User: The target is a MoaF-like domain-containing protein from Bacteroidota.

Target sequence: MKNSLTGKTFLADLGAFKSELFFESENSLVFKIVDGGGPGEQGHTEKVQITISQVRPQVYMVAWKEATGATVTHIEDHENGILYSNATLPDGSFYPMKGTIRIL

Starting nanobody binder, numbered sequentially: QVQLQESGGGLVQPGGSLRLSCAASGSIRKFLQLGWYRQDPGKGRELVALINFLGGTTYAGSVKGRFTISRDNAKNTVYLEMSSLKPEDTAVYYCNAKEGVDINDIEDFWGQGTQVTVSS

Backbone model:
Amino acid sequence: MKNSLTGKTFLADLGAFKSELFFESENSLVFKIVDGGGPGEQGHTEKVQITISQVRPQVYMVAWKEATGATVTHIEDHENGILYSNATLPDGSFYPMKGTIRIL
Amino acid sequence: QVQLQESGGGLVQPGGSLRLSCAASGSIRKFLQLGWYRQDPGKGRELVALINFLGGTTYAGSVKGRFTISRDNAKNTVYLEMSSLKPEDTAVYYCNAKEGVDINDIEDFWGQGTQVTVSS
Repeated sequence: MKNSLTGKTFLADLGAFKSELFFESENSLVFKIVDGGGPGEQGHTEKVQITISQVRPQVYMVAWKEATGATVTHIEDHENGILYSNATLPDGSFYPMKGTIRIL
Repeated sequence: QVQLQESGGGLVQPGGSLRLSCAASGSIRKFLQLGWYRQDPGKGRELVALINFLGGTTYAGSVKGRFTISRDNAKNTVYLEMSSLKPEDTAVYYCNAKEGVDINDIEDFWGQGTQVTVSS
């Protein structure tokens, strides 16, 4: 599936932390924690395999699993610059978040 | 509604150490950020230290290297280890927890505070 995100980098601001999201391909993403990371997490960069679906024009659901076992599901509203992110950590802690997303 | 209870304050000599504890009445895992603030009479509360759910920490410049924030999710407790205490660290210390989904609608919960006094 071709989508309009490939080749672009976005800044996700979820309050507690910020990350840069580089959509490397239609099925891969490289994220980097650029603010709010802990010891060993600040500047942390990871390539993940993503599942991406277009919900409507300029709105995507993006989901992945991280090497730690954490899972992340985004709803990325690029029309309005709104990001919904659900993160579930390996210990089961669940963090639904709403913030902003913008192109860099 | 989670309640926060600080303890561990007291009188200490310059150069001494204290450990503050903040016990929550429920799980602290749900909070995006936890922290310690302090306040002198007649002044606003100032940030001392923060810890977020990723383990990211932030310290005020005046305490960096001397204070350490930590959390124990199993005990639902946040700690502030204070060392090399100075008279200017004298203040009421408040525990804070931030909950919310929306970056624009974050709710703060505060403890009642615990007094730290550093004097000879």

All structures and binding effects discussed here come from computation, not from laboratory measurement.

Is it true that T58K would leave binding to the target unaffected?

Reply: No, binding is predicted to rise. Thr58, in the binder's CDR2, has no stable contact with the target, whereas the longer, positively charged lysine forms a salt bridge with Asp35 in a target loop. That pairing plausibly explains the gain, though the binder's Arg29 also picks up a hydrogen bond to target Ser93. This variant becomes the running best.

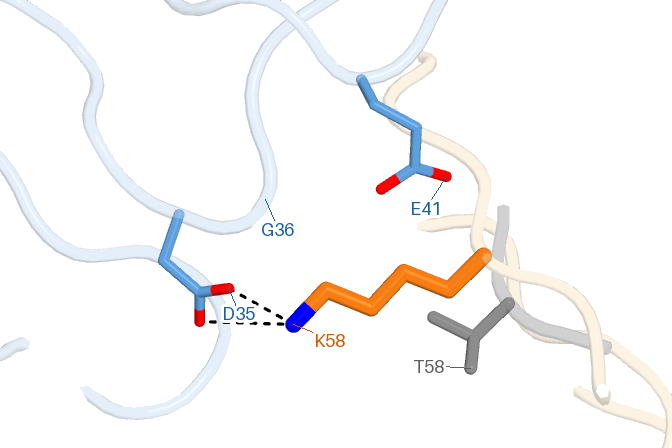
T58K near target Asp35, Gly36 and Glu41, with the old side chain in gray, the new one in orange and target residues in blue. Here and below, any dashes link polar atoms that lie close in one sampled model; a bond that most other predictions lack is treated as absent in the text.

User: How would you categorise F53I with I103P: affinity-enhancing, affinity-reducing or affinity-neutral?

Reply: Affinity-reducing, by prediction. In CDR2, Phe53 lies against target Ala16, Phe17, Tyr95 and Met97; the smaller isoleucine keeps only Phe17 and Tyr95. In CDR3, Ile103 rests on target Asp13, Leu14, Gly15 and Gly99 and makes a backbone hydrogen bond with Lys98. Proline, which has no backbone NH, loses that bond and touches only Lys98. Either substitution could be responsible, and neither is kept.

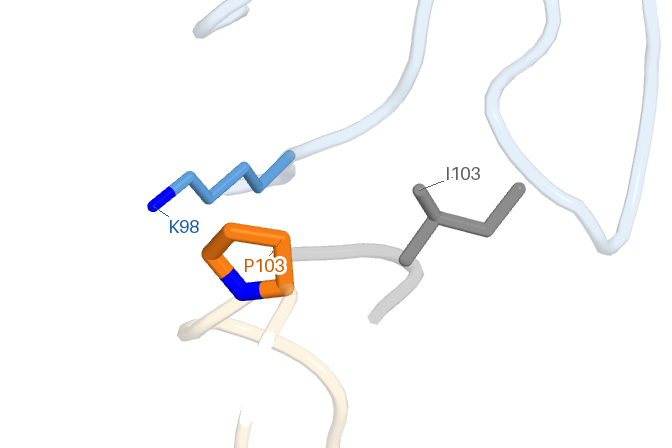
I103P beside target Lys98, with the old binder overlaid on the new pose.

User: Should the R29T variant bind worse than the running best?

Reply: No, it is expected to bind about as well. Arg29 in CDR1 makes a salt bridge with target Asp91 and a hydrogen bond to Ser93. Threonine gives up both but retains the backbone hydrogen bond to target Tyr95, so the arginine side chain seems to contribute little. The running best is unchanged.

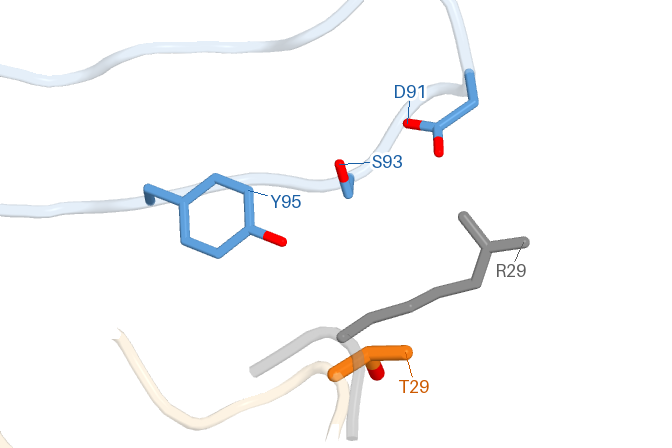
R29T with target Asp91, Ser93 and Tyr95.

User: What does F53W do to binding?

Reply: It weakens predicted binding. Tryptophan keeps this CDR2 position's contacts with target Phe17, Tyr95 and Met97, loses Ala16, and reaches Ala87 and Leu89. Those contacts alone do not explain the drop, though the larger ring may fit this hydrophobic patch less comfortably. Phe53 stays.

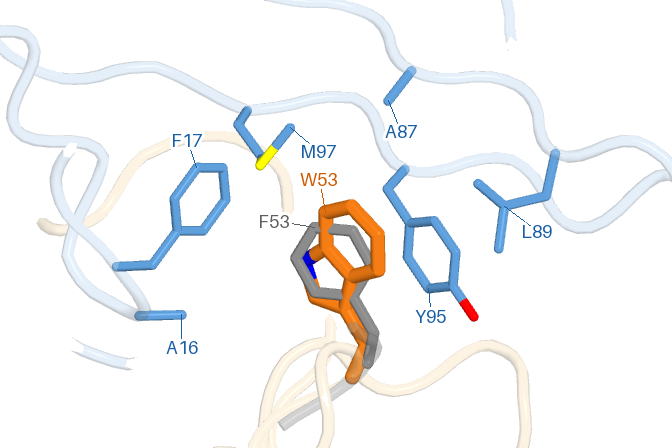
F53W among target Ala16, Phe17, Ala87, Leu89, Tyr95 and Met97.

User: Would G56A together with I103L leave binding unaffected?

Reply: No, modelled binding drops. Gly56 in CDR2 only grazes the target's Gly36–Gly38 loop, and alanine settles against Gly36 and Gly37. Leucine at 103, however, holds none of isoleucine's contacts. The backbone hydrogen bond from binder Val101 to target Lys98 also goes, as does the Arg29 bond to Ser93. A loosened CDR3 is a likely cause, but the substitutions are not separated here. Both are discarded.

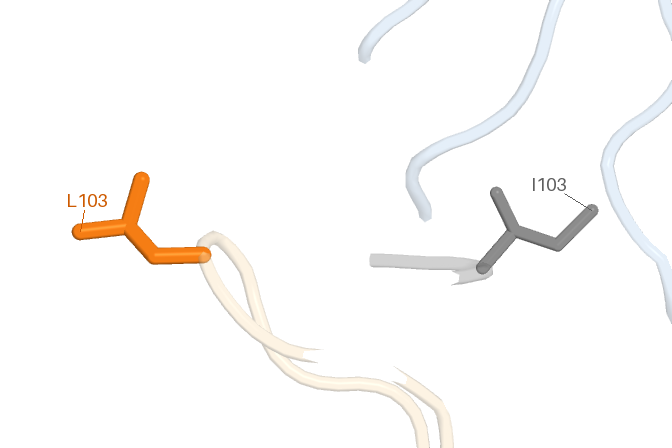
I103L, with the old binder overlaid on the new pose and no target residue near enough to draw.

User: Is G56Y affinity-enhancing, affinity-reducing or affinity-neutral?

Reply: Affinity-neutral in the predictions. Unlike glycine, tyrosine reaches target Phe31, Ile33, His44 and Glu66, hydrogen bonding to Glu46 and Glu66. The pose shifts, and binder Phe53 gains target Ala87 while binder Asn52 loses its hydrogen bond to the target's Gly36 backbone. The rearrangement may offset what the new contacts offer. Gly56 remains.

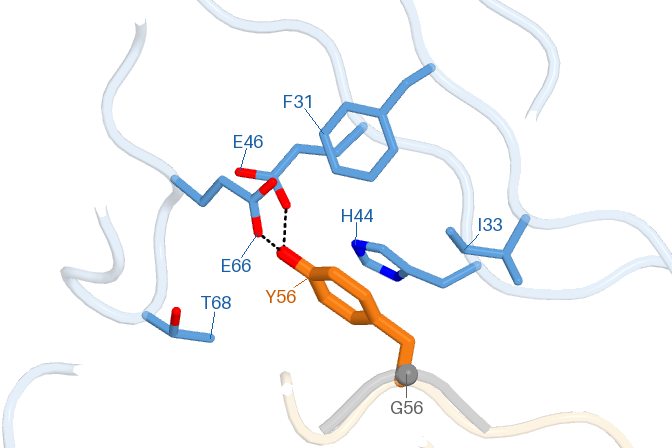
G56Y near target Phe31, Ile33, His44, Glu46 and Glu66, with the old binder overlaid on the new pose.

User: Would the binder's F31D variant bind worse than the running best?

Reply: No, its computed binding is about the same. This CDR1 position only brushes target Tyr95, whether it holds an aromatic ring or a small acid. Elsewhere, binder Arg29 loses its hydrogen bonds to Ser93 and Tyr95, and Lys58 loses its salt bridge with Asp35. The contacts do not explain why that costs nothing, which is a reason for caution about crediting the bridge alone for the T58K gain. F31D is not adopted.

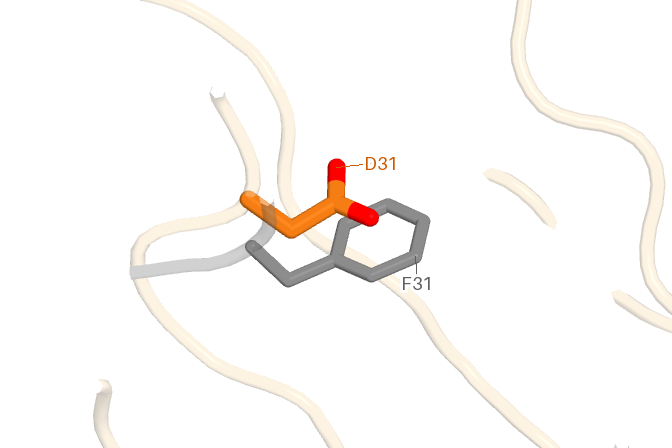
F31D in the binder, with no target residue close enough to show.

User: What do G56V and I103M together do to binding?

Reply: Nothing notable; predicted binding holds steady. Valine at 56 leans on target Gly36 and Gly37, while binder Asn52 loses its hydrogen bond to Gly36. The flexible methionine reproduces Ile103's contacts with target Asp13, Leu14, Gly15 and Gly99, along with the backbone bond to Lys98. Keeping CDR3 seated may be why this pair fares better than G56A with I103L. Neither substitution is carried forward.

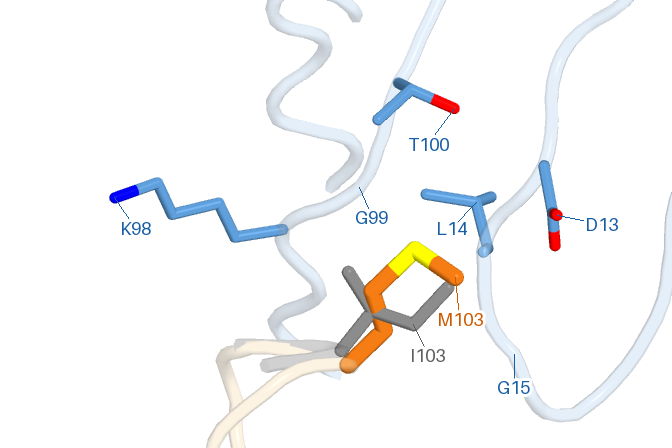
I103M with target Asp13, Leu14, Gly15, Lys98, Gly99 and Thr100.

User: Is it true that Y59T would leave binding unaffected?

Reply: Yes, it is predicted to be essentially unaffected. Neither tyrosine nor threonine at this CDR2 position makes lasting contact with the target, so removing the ring takes nothing evident from the interface. Tyr59 stays.

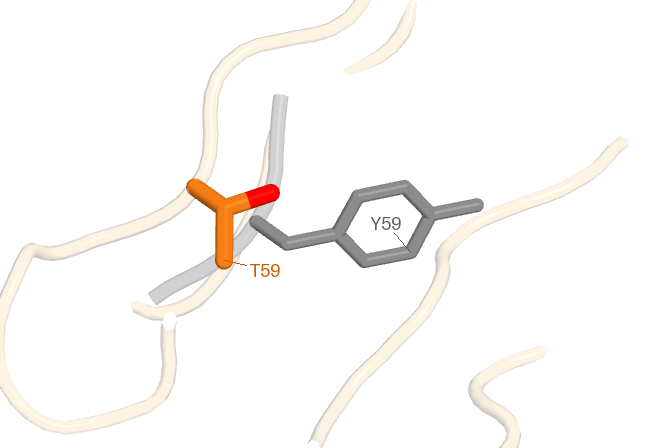
Y59T, with no target residue within drawing range.

User: Which category fits D102S: affinity-enhancing, affinity-reducing or affinity-neutral?

Reply: It is modelled as affinity-neutral. Asp102 in CDR3 lies against target Lys98 and forms a salt bridge with it, while the uncharged serine has no persistent contact. The binder also loses Val101's backbone bond to Lys98, Ile103's contact with Gly15 and Arg29's bond to Ser93. The contacts leave the steady outcome unexplained, but the salt bridge appears dispensable. The running best keeps Asp102.

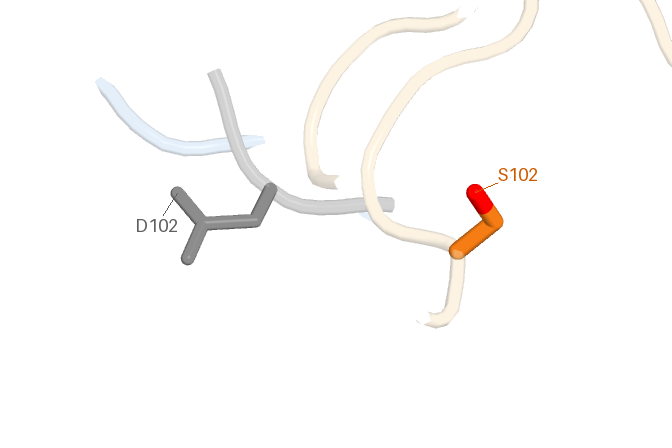
D102S, with the old binder overlaid on the new pose and no target residue close enough to draw.

User: Should the I103K variant bind worse than the running best?

Reply: No, it is predicted to bind better. Lysine preserves isoleucine's contacts with target Asp13, Leu14, Gly15 and Gly99 and the backbone bond to Lys98, then adds contact with Thr100 and a salt bridge with Asp13. Its hydrocarbon stem apparently does isoleucine's job while its charged tip pairs with the acid. Although binder Arg29 loses its bond to Ser93, this variant is the new running best, carrying T58K and I103K.

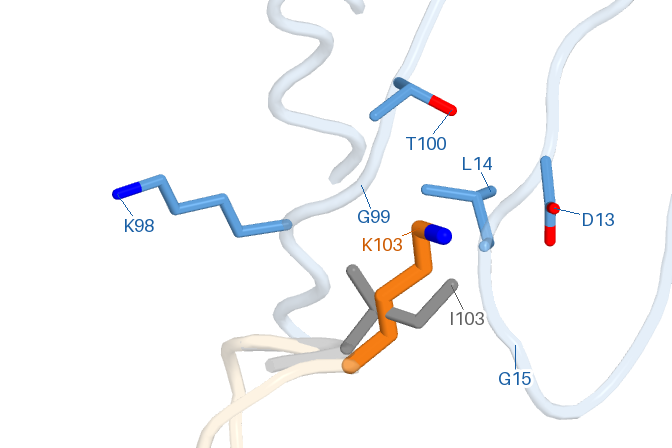
I103K with target Asp13, Leu14, Gly15, Lys98, Gly99 and Thr100.

User: What does L54F combined with T57H do to binding?

Reply: It strengthens computed binding. In CDR2, Leu54 touches only target Phe17, whereas phenylalanine spans Phe17 and Ile33. Thr57 just skims target Gly37, and histidine has no stable contact. Binder Leu32 gains target Ala16 and Phe53 gains Ala87, while binder Gln33 hydrogen bonds to the Ala16 backbone as Asn52 lets go of it. Wider hydrophobic coverage by Phe54 is a plausible explanation, but its effect is not isolated. Both substitutions join the running best.

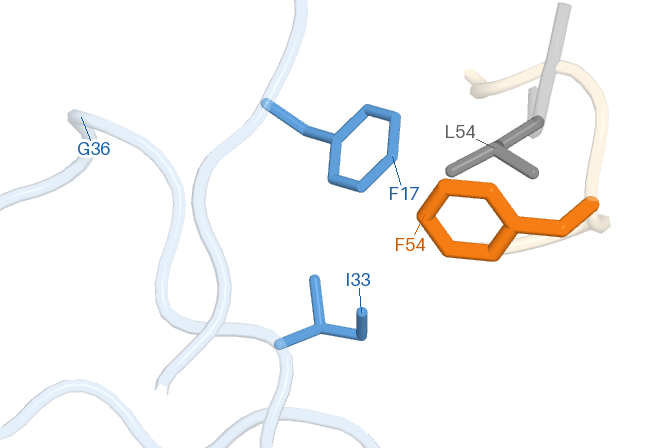
L54F near target Phe17, Ile33 and Gly36.

User: Would L32I leave binding to the target unaffected?

Reply: Yes, essentially unaffected in the model. Leu32 in CDR1 sits against target Ala16, Tyr95 and Met97, and isoleucine, which branches nearer the backbone, keeps only Ala16. The lost contacts seem to matter little, perhaps because binder Phe53 also covers Tyr95 and Met97. Leu32 is retained.

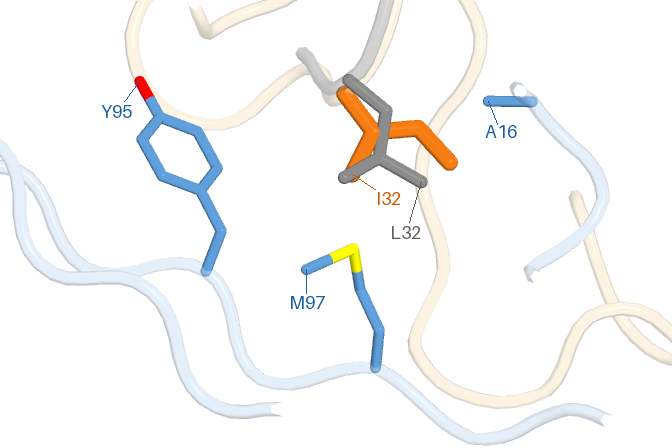
L32I beside target Ala16, Tyr95 and Met97.

User: Categorise Y59F: affinity-enhancing, affinity-reducing or affinity-neutral.

Reply: Affinity-neutral, as predicted binding hardly moves. In the running best, Tyr59 makes only glancing contact with target Glu41, and without the hydroxyl there is no steady contact. As with threonine, this suggests the position is peripheral. The substitution is not kept.

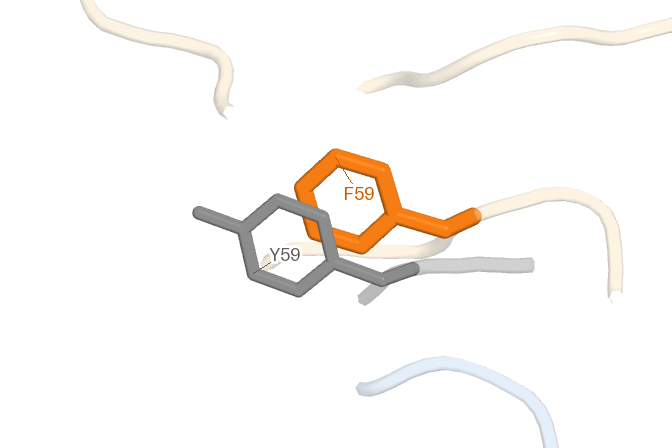
Y59F, with no target residue near enough to show.

User: Should the variant with V101W and K103Y bind worse than the running best?

Reply: Yes, it is expected to bind far worse. Val101 in CDR3 rests on target Pro96 and Met97, but tryptophan retains only Pro96. Tyrosine at 103 still touches target Gly99 and Thr100, yet loses Asp13, Leu14 and Gly15, along with the salt bridge and the hydrogen bond lysine makes to Thr100 in the running best. Both backbone bonds to target Lys98 survive, which points to poor side-chain fit, although the loss cannot be assigned to either ring alone. Both substitutions are dropped.

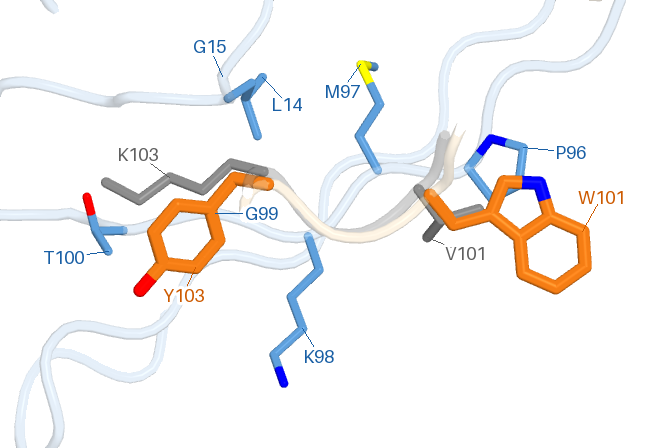
K103Y and V101W near target Leu14, Gly15 and the stretch from Pro96 to Thr100.

User: What does F31V in the binder do to binding?

Reply: Very little, according to the prediction. Like phenylalanine, valine hardly reaches target Tyr95. Other CDR1 contacts are reshuffled: binder Lys30 meets target Tyr95 and Pro96 and hydrogen bonds to the Phe94 backbone, while Arg29 loses its bonds to Asp91 and Tyr95, and Leu32 loses Tyr95. These changes may roughly cancel. The binder keeps Phe31.

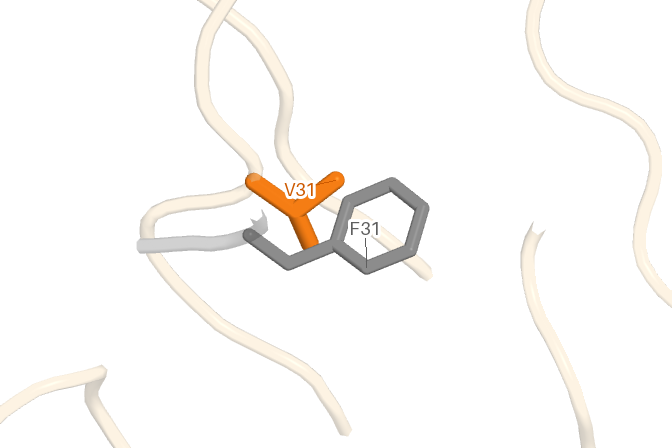
F31V in the binder, with no target residue close enough to draw.

User: Is it true that F54Y with K103I would leave binding unaffected?

Reply: No, predicted binding falls. Tyrosine at 54 keeps target Ile33 and hydrogen bonds to Glu66, but leaves Phe17. Returning to isoleucine at 103 preserves the backbone bond and most packing, but forfeits the Asp13 salt bridge and the Thr100 contacts. Since I103K alone improves predicted binding, its reversal probably contributes, while the effect of F54Y remains uncertain. Neither is kept.

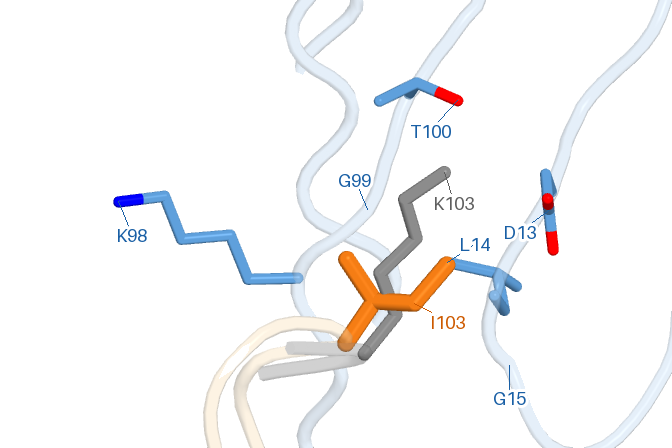
K103I with target Asp13, Leu14, Gly15, Lys98, Gly99 and Thr100.

User: Which design is best overall, and what does this target want from a binder?

Reply: The best design carries L54F, T57H, T58K and I103K. It is predicted to bind far better than the starting nanobody, with moderate confidence in the modelled interface.

Final sequence: QVQLQESGGGLVQPGGSLRLSCAASGSIRKFLQLGWYRQDPGKGRELVALINFFGGHKYAGSVKGRFTISRDNAKNTVYLEMSSLKPEDTAVYYCNAKEGVDKNDIEDFWGQGTQVTVSS

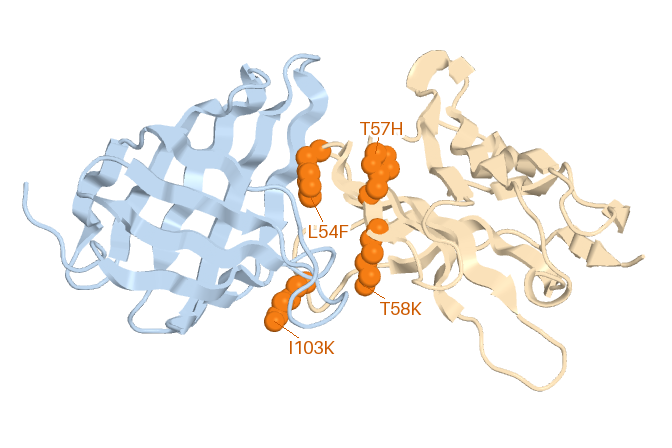
The whole final complex, with the target in pale blue, the binder in pale orange and the side chains that differ from the start as orange spheres.

The predictions favor a hydrophobic CDR2 centre and a closely seated CDR3. Binder Phe53 covers target Phe17, Ala87, Leu89, Tyr95 and Met97, and suits that patch better than tryptophan. Phe54 extends the coverage to target Ile33, though it shares its gain with His57. In CDR3, compact Val101 fits against target Pro96 and Met97, and the backbones of residues 101 and 103 hydrogen bond with target Lys98.

The clearest individual gains come from lysines beside target acids: Lys58 near Asp35, and Lys103 lying along Leu14, Gly15, Gly99 and Thr100 to pair with Asp13. Not every salt bridge matters, since Arg29 and Asp102 can each be replaced with little predicted effect. Binder positions 31, 32 and 59 also tolerate the substitutions tried, and enlarging Gly56 brings no evident benefit.

The predictions argue against tryptophan at 53 and, most strongly, against large aromatics at 101 and 103 together. Proline or leucine at 103, isoleucine at 53 and tyrosine at 54 also call for caution, though each appears only in a losing pair of substitutions.